The target is a bacterial four helix bundle protein.

Target sequence: MFKGPEKSRIVQLADTLADKIWDEVIKWDYFAKNTLGMQIVDAADSIGANIVESLGRFHIREQIRFLHISRGSLWETKRWLNRALRRKLLATKKFEELTGIVENLAPQLNAFITKKHNDGV

Starting minibinder sequence: VTRRQKDIIAAQNTDYAIRYLRIAKRYGGPPSQLARARRILRFARKFATPADWRRARRRFERVLRAR

All structures and outcomes described here are computed predictions, and none has been tested at the bench.

The first mutant carries Val1Trp, at the binder's N-terminus, and predicted affinity falls. Neither it nor the starting design can be placed reliably on the target, so contacts offer no explanation. The starting sequence remains the working design.

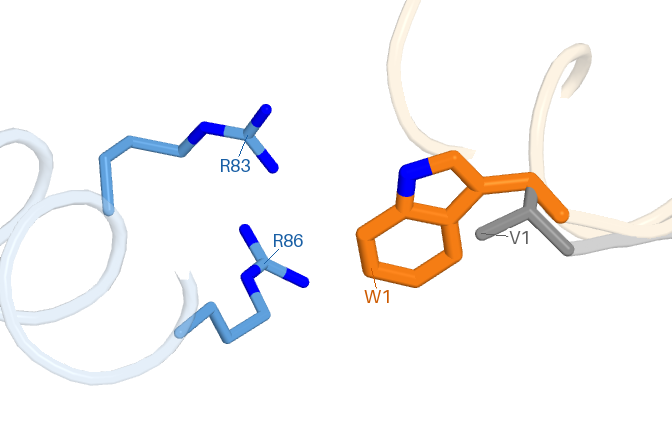
Val1Trp, with the old binder laid onto the new pose, the old side chain in gray, the new one in orange and target Arg83 and Arg86 in blue. The close-ups each come from a single predicted structure, whose polar contacts are dashed; a bond that most other predictions lack is treated as absent in the text.

Arg36Ser and Arg39Thr, made together in binder helix 2, are disfavored by the calculation. Long, positive side chains give way to short hydroxyl-bearing ones, but there is still no dependable binding mode to interpret. Both arginines stay.

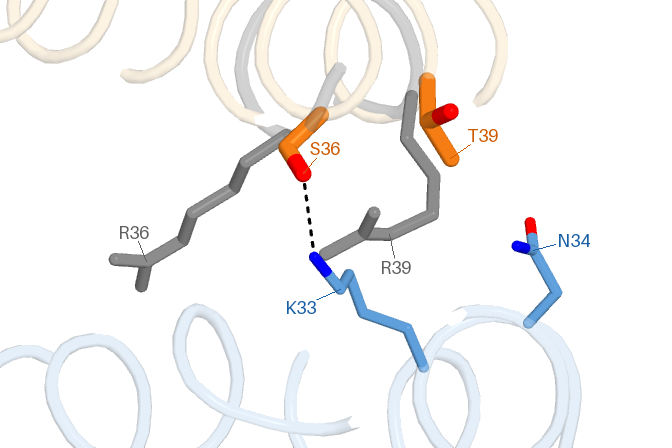
Arg36Ser and Arg39Thr near target Lys33 and Asn34, with the old binder laid onto the new pose.

With Ile23Val and Tyr27His in helix 1, predicted affinity rises sharply. The binder now settles into a defined position, where its His27 lies against target Arg65, His68 and Ile69 and makes a backbone hydrogen bond to that arginine. Binder Val23 has no consistent contact with the target. The histidine looks like the direct contributor, but the smaller valine could alter how the binder's helices pack, so neither can be credited alone. Both enter the working design.

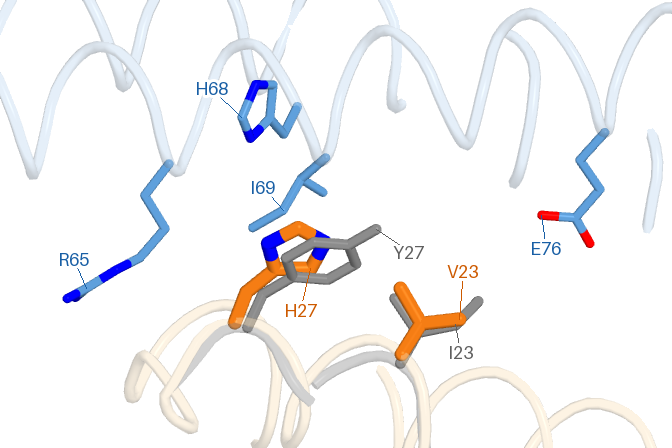
Tyr27His and Ile23Val, with target Arg65, His68, Ile69 and Glu76.

Tyr16Asn, also in helix 1, makes the modelled interaction weaker. The tyrosine rests against target Gln39, Asp42, Glu76 and Trp80 and hydrogen bonds to both acids. Asparagine touches and hydrogen bonds to Gln39 only, and is probably too short to span the patch. Tyrosine is retained.

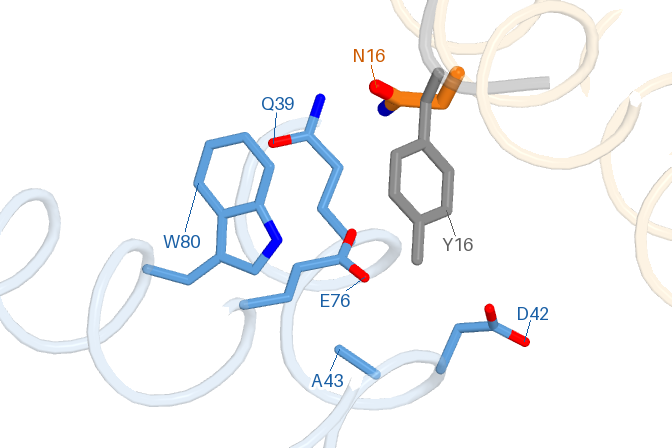
Tyr16Asn, with target Gln39, Asp42, Glu76 and Trp80.

Combining Gln5Ile in helix 1 with Arg36Tyr in helix 2 is strongly disfavored by the calculation. In the working design, binder Gln5 leans on target Phe31, while binder Arg36 forms a salt bridge with target Asp42 and hydrogen bonds to its backbone and to target Ser46. The mutant has no reliable placement and is dropped. Losing the charge pair is a plausible cause, though the effect of Gln5Ile cannot be separated out.

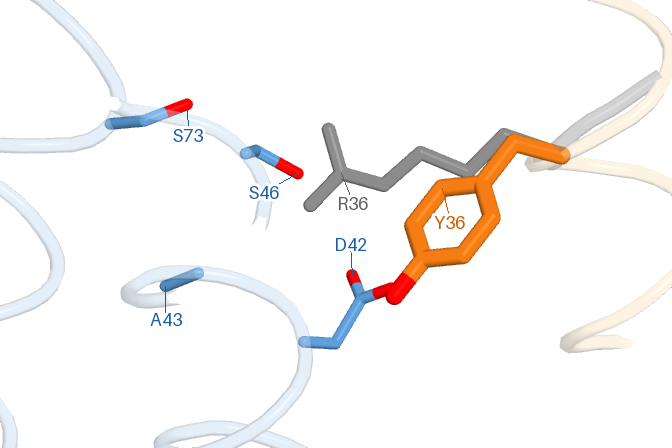
Arg36Tyr beside target Asp42 and Ser46, with the mutant laid onto the earlier design's pose.

Gln12Ser, in helix 1, makes the modelled interaction much stronger. The glutamine simply rests against target Thr35, whereas serine hydrogen bonds to target Gln39, through backbone as well as side chain. A short polar residue may let the helix sit closer and meet that amide with good geometry. Ser12 joins the working design.

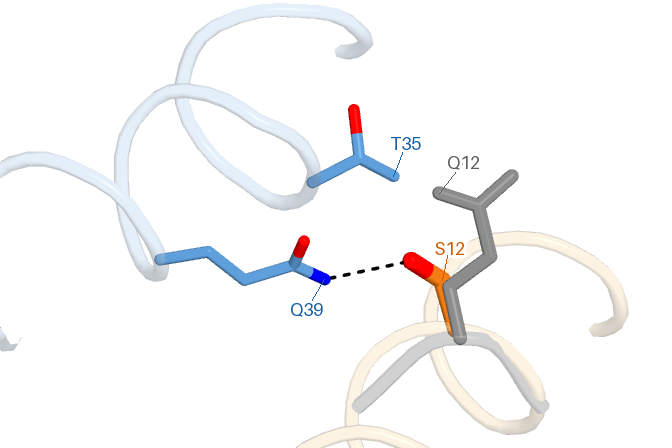
Gln12Ser, with target Thr35 and Gln39.

When Tyr16Arg is made on this background, predicted affinity falls steeply. The binder's tyrosine here contacts target Gln39, Asp42 and Trp80, with a hydrogen bond to Asp42. Arginine might seem a good match for the nearby acids, yet the mutant no longer docks in a defined way and is set aside. Together with the asparagine result, this suggests that the site needs the broad, rigid ring as well as a polar group.

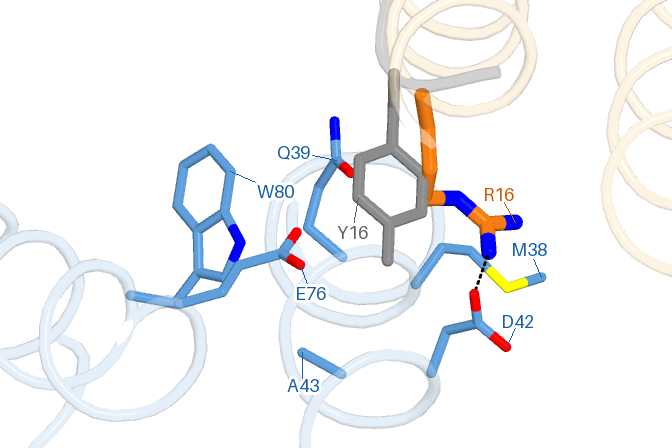
Tyr16Arg, with target Gln39, Asp42, Glu76 and Trp80.

Arg65Asn, in binder helix 3, leaves predicted affinity about the same. Neither side chain holds a contact with the target, which fits the lack of effect. The substitution is not carried forward.

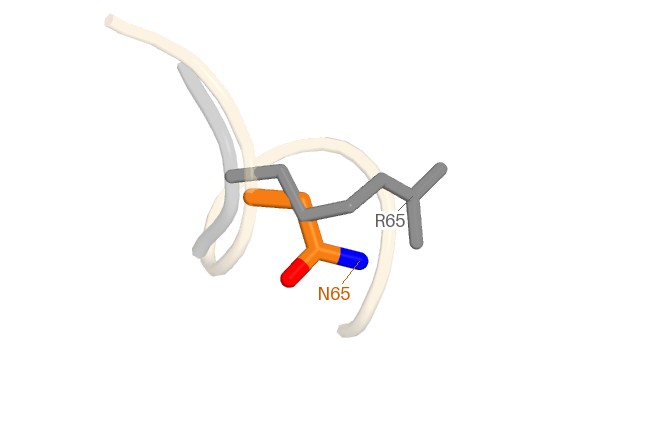
Arg65Asn in the binder, with no target residue close enough to draw.

Pro30Phe, in the loop between binder helices 1 and 2, is heavily disfavored by the calculation. The proline sits against target Phe66, and although another aromatic ring could in principle stack there, the mutant's position on the target becomes uncertain. Proline probably helps by stiffening the turn while offering a compact nonpolar surface, and it stays.

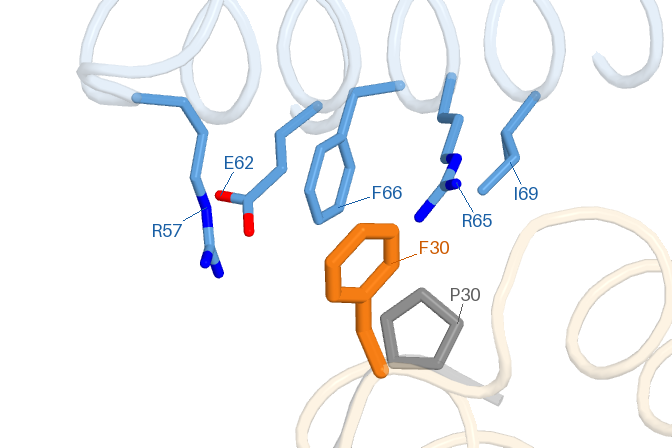
Pro30Phe, with target Arg65, Phe66 and Ile69.

With Gln33Leu in helix 2, the modelled interaction gets much weaker. The glutamine hydrogen bonds to target Asn50 and touches target Ile69. Leucine keeps Ile69 and adds target Phe66, but cannot make the hydrogen bond. Elsewhere, binder Phe47 gains contact with target Tyr30, and binder His27 loses target His68. The added nonpolar contact apparently does not make up for these losses, and Gln33 is kept.

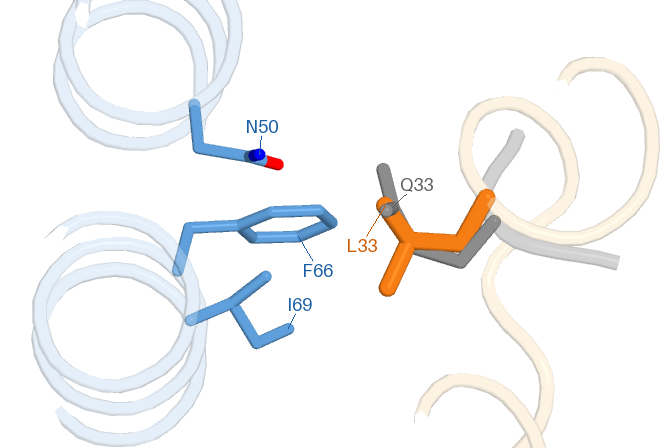
Gln33Leu, with target Asn50, Phe66 and Ile69.

The next mutant pairs Val1Tyr at the N-terminus with Phe43Leu in helix 2, and predicted affinity falls a long way. Binder Val1 normally touches target Tyr30, and binder Phe43 covers target Asn34 and Met38. No trustworthy complex emerges for the mutant, so it is discarded. Extra bulk at the terminus, loss of the flat ring, or both could be responsible.

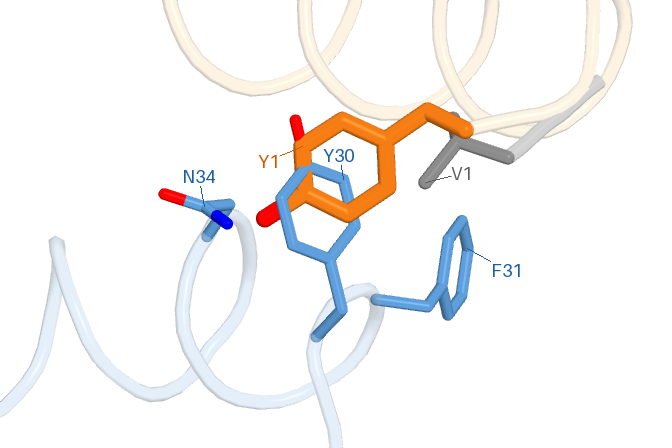
Val1Tyr near target Tyr30, Phe31 and Asn34, with the mutant laid onto the earlier design's pose.

Pro30Val and Gln33Lys, in the loop and early in helix 2, together make the modelled interaction far weaker. They replace the proline that meets target Phe66 and the glutamine that engages target Asn50 and Ile69, and the binding mode becomes ill defined. Valine lacks proline's backbone constraint, and lysine cannot both donate and accept hydrogen bonds as an amide does. Either difference might matter, and neither substitution is adopted.

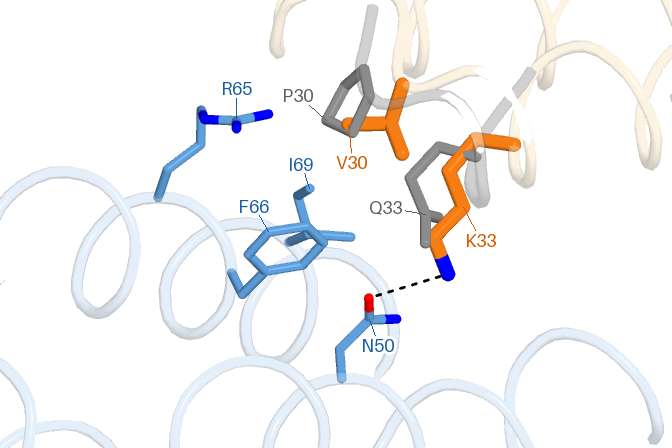
Gln33Lys and Pro30Val, with target Asn50, Arg65, Phe66 and Ile69.

Phe47Tyr, late in helix 2, brings a large fall in predicted affinity. The phenylalanine lies against target Asn34, and adding just a hydroxyl leaves the binder without a dependable placement. The contacts do not explain so large an effect. The working design keeps Phe47.

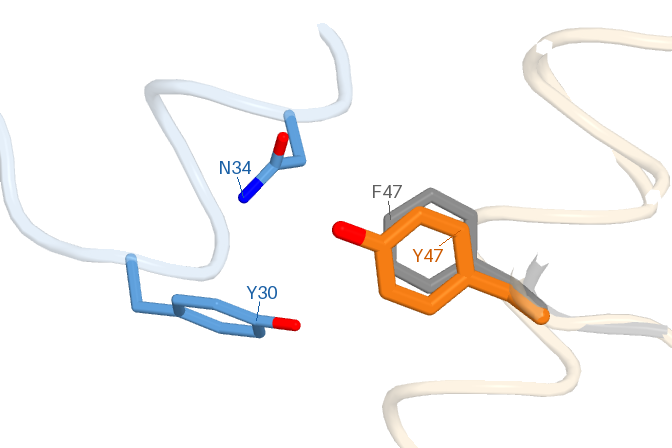
Phe47Tyr near target Tyr30 and Asn34, with the mutant laid onto the earlier design's pose.

Ile40Thr, in the middle of helix 2, is strongly disfavored by the calculation. Isoleucine presses against target Asp42, while the threonine mutant cannot be positioned with confidence. Although that target residue is charged, this site seems to need nonpolar bulk, perhaps also to support the binder's own fold. Ile40 stays.

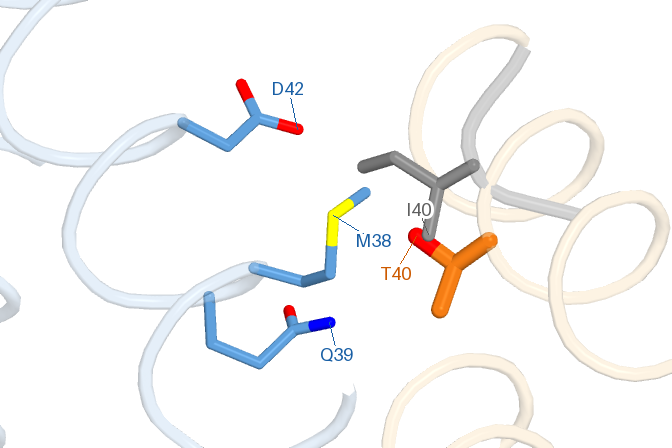
Ile40Thr, with target Met38, Gln39 and Asp42.

After Tyr20Val in helix 1, predicted affinity rises substantially. The tyrosine only grazes target Ser46 and Ile69, and valine makes similarly faint contact with target Asp42. The clearer changes are further along the helix, where binder Asn13 gains a hydrogen bond to target Gln39 and binder Tyr16 gains one to that residue's backbone, while binder Ile9 loses touch with target Tyr30. Removing a bulky, little-used ring may let its neighbors seat better. Val20 becomes part of the working design.

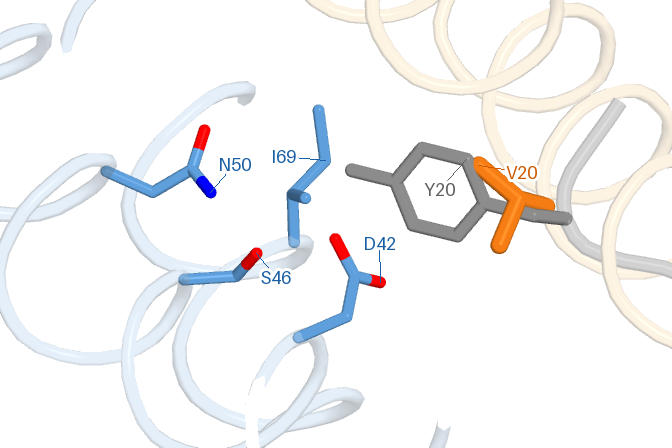
Tyr20Val, with target Asp42, Ser46, Asn50 and Ile69.

Asp15Gln and His27Asn, both in helix 1, leave the modelled interaction essentially unchanged. Binder position 15 has no lasting target contact with either residue. Asn27 preserves the backbone hydrogen bond to target Arg65 and the packing against target Arg65 and Ile69, but loses target His68, while binder Ile9 regains target Tyr30. The histidine ring thus appears dispensable, at least in this pairing. The working design stays as it is.

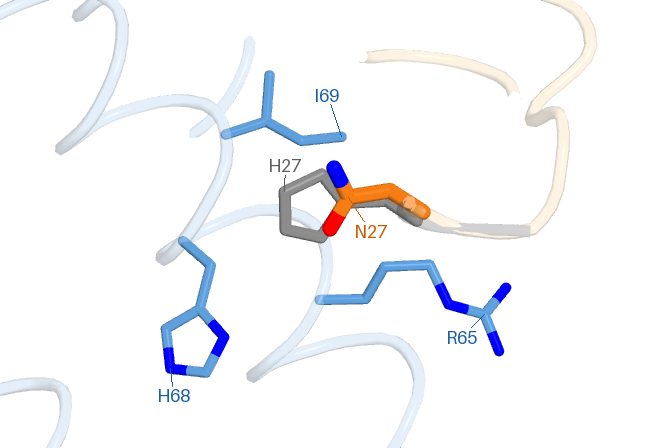
His27Asn, with target Arg65, His68 and Ile69.

For Arg42Asn in binder helix 2, predicted affinity holds about level. Although this helix supplies much of the interface, neither residue at this position engages the target steadily. The substitution is not taken up.

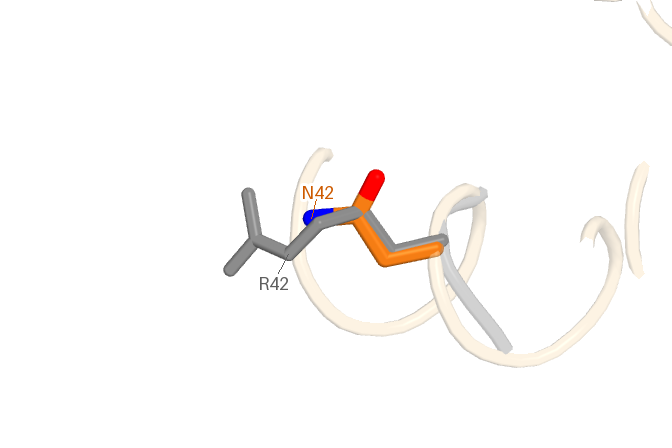
Arg42Asn in the binder, with no target residue close enough to draw.

Arg36His, in helix 2, makes the modelled interaction much weaker. The arginine forms a salt bridge with target Asp42 and a hydrogen bond with target Ser46, whereas the mutant has no well-defined position on the target. Histidine is shorter and mostly neutral, so it probably cannot supply the same reach or charge. Arg36 is retained.

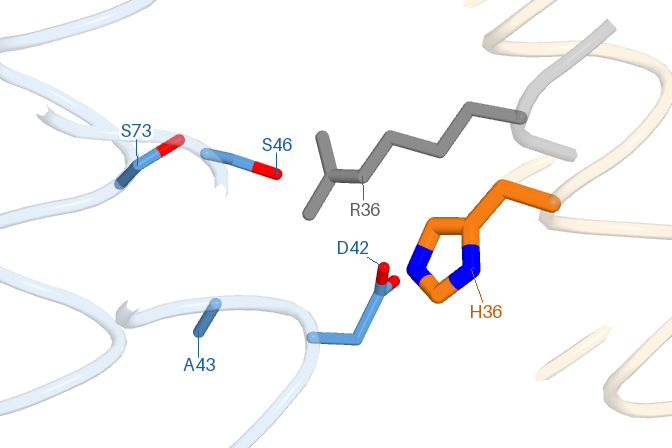
Arg36His, with target Asp42, Ala43, Ser46 and Ser73.

Ser32Arg with Arg36Gln, both in helix 2, is disfavored by the calculation by a wide margin. Binder Ser32 only brushes target Glu53 and Phe66, and the new arginine forms a salt bridge with Glu53. Binder Gln36 hydrogen bonds to target Asp42 and Ser46, but the charge pair with Asp42 is gone. Binder Asn13 also loses its hydrogen bond to target Gln39, and binder Arg19 loses its salt bridge with target Glu76 and its contact with target Trp80. The result fits a need for arginine at position 36, though Arg32 could itself be shifting the binder. Neither substitution is kept.

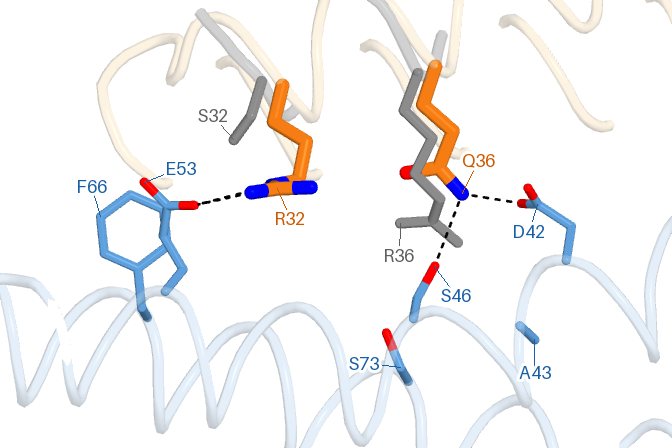
Arg36Gln and Ser32Arg, with target Asp42, Ser46, Glu53 and Phe66.

The best design overall carries Gln12Ser, Tyr20Val, Ile23Val and Tyr27His. Its predicted affinity is far above that of the starting design, and its interface is modelled with confidence.

Final sequence: VTRRQKDIIAASNTDYAIRVLRVAKRHGGPPSQLARARRILRFARKFATPADWRRARRRFERVLRAR

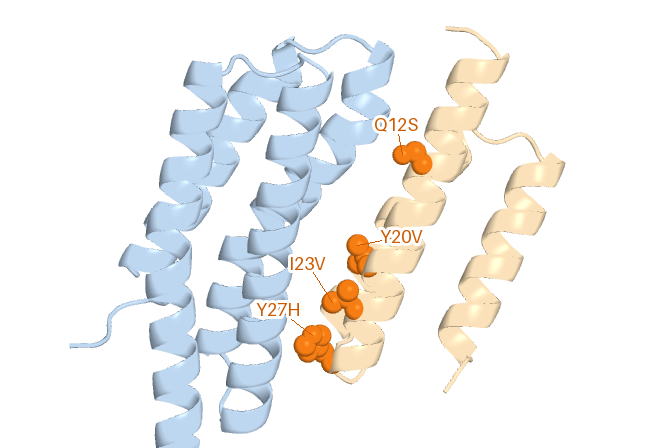
The whole final complex, with the target in pale blue, the binder in pale orange and the side chains that differ from the start as orange spheres.

Against this target, the predictions favor a binder whose first two helices meet a polar center around target Gln39 and Asp42. On the binder, that means a small hydrogen-bonding serine at 12 alongside Asn13, a tyrosine at 16 that spans from those target residues to target Trp80, and an arginine at 36 to pair with Asp42. The amide of binder Gln33 suits target Asn50, and compact valine is preferred to tyrosine at 20. Binder Arg19 pairs with target Glu76, though its contribution is not tested directly.

Packing on either side completes the modelled interface. At one end, binder Pro30 meets target Phe66, and histidine, or apparently asparagine, at 27 lies against target Arg65 and Ile69. Toward the other, binder Ile8, Ile9, Ile40, Phe43 and Phe47 cover the stretch around target Phe31, Asn34 and Met38. The predictions argue against replacing binder Tyr16, Pro30 or Arg36, adding polarity at 40 or 47, or trading the hydrogen bond at 33 for more hydrophobic contact.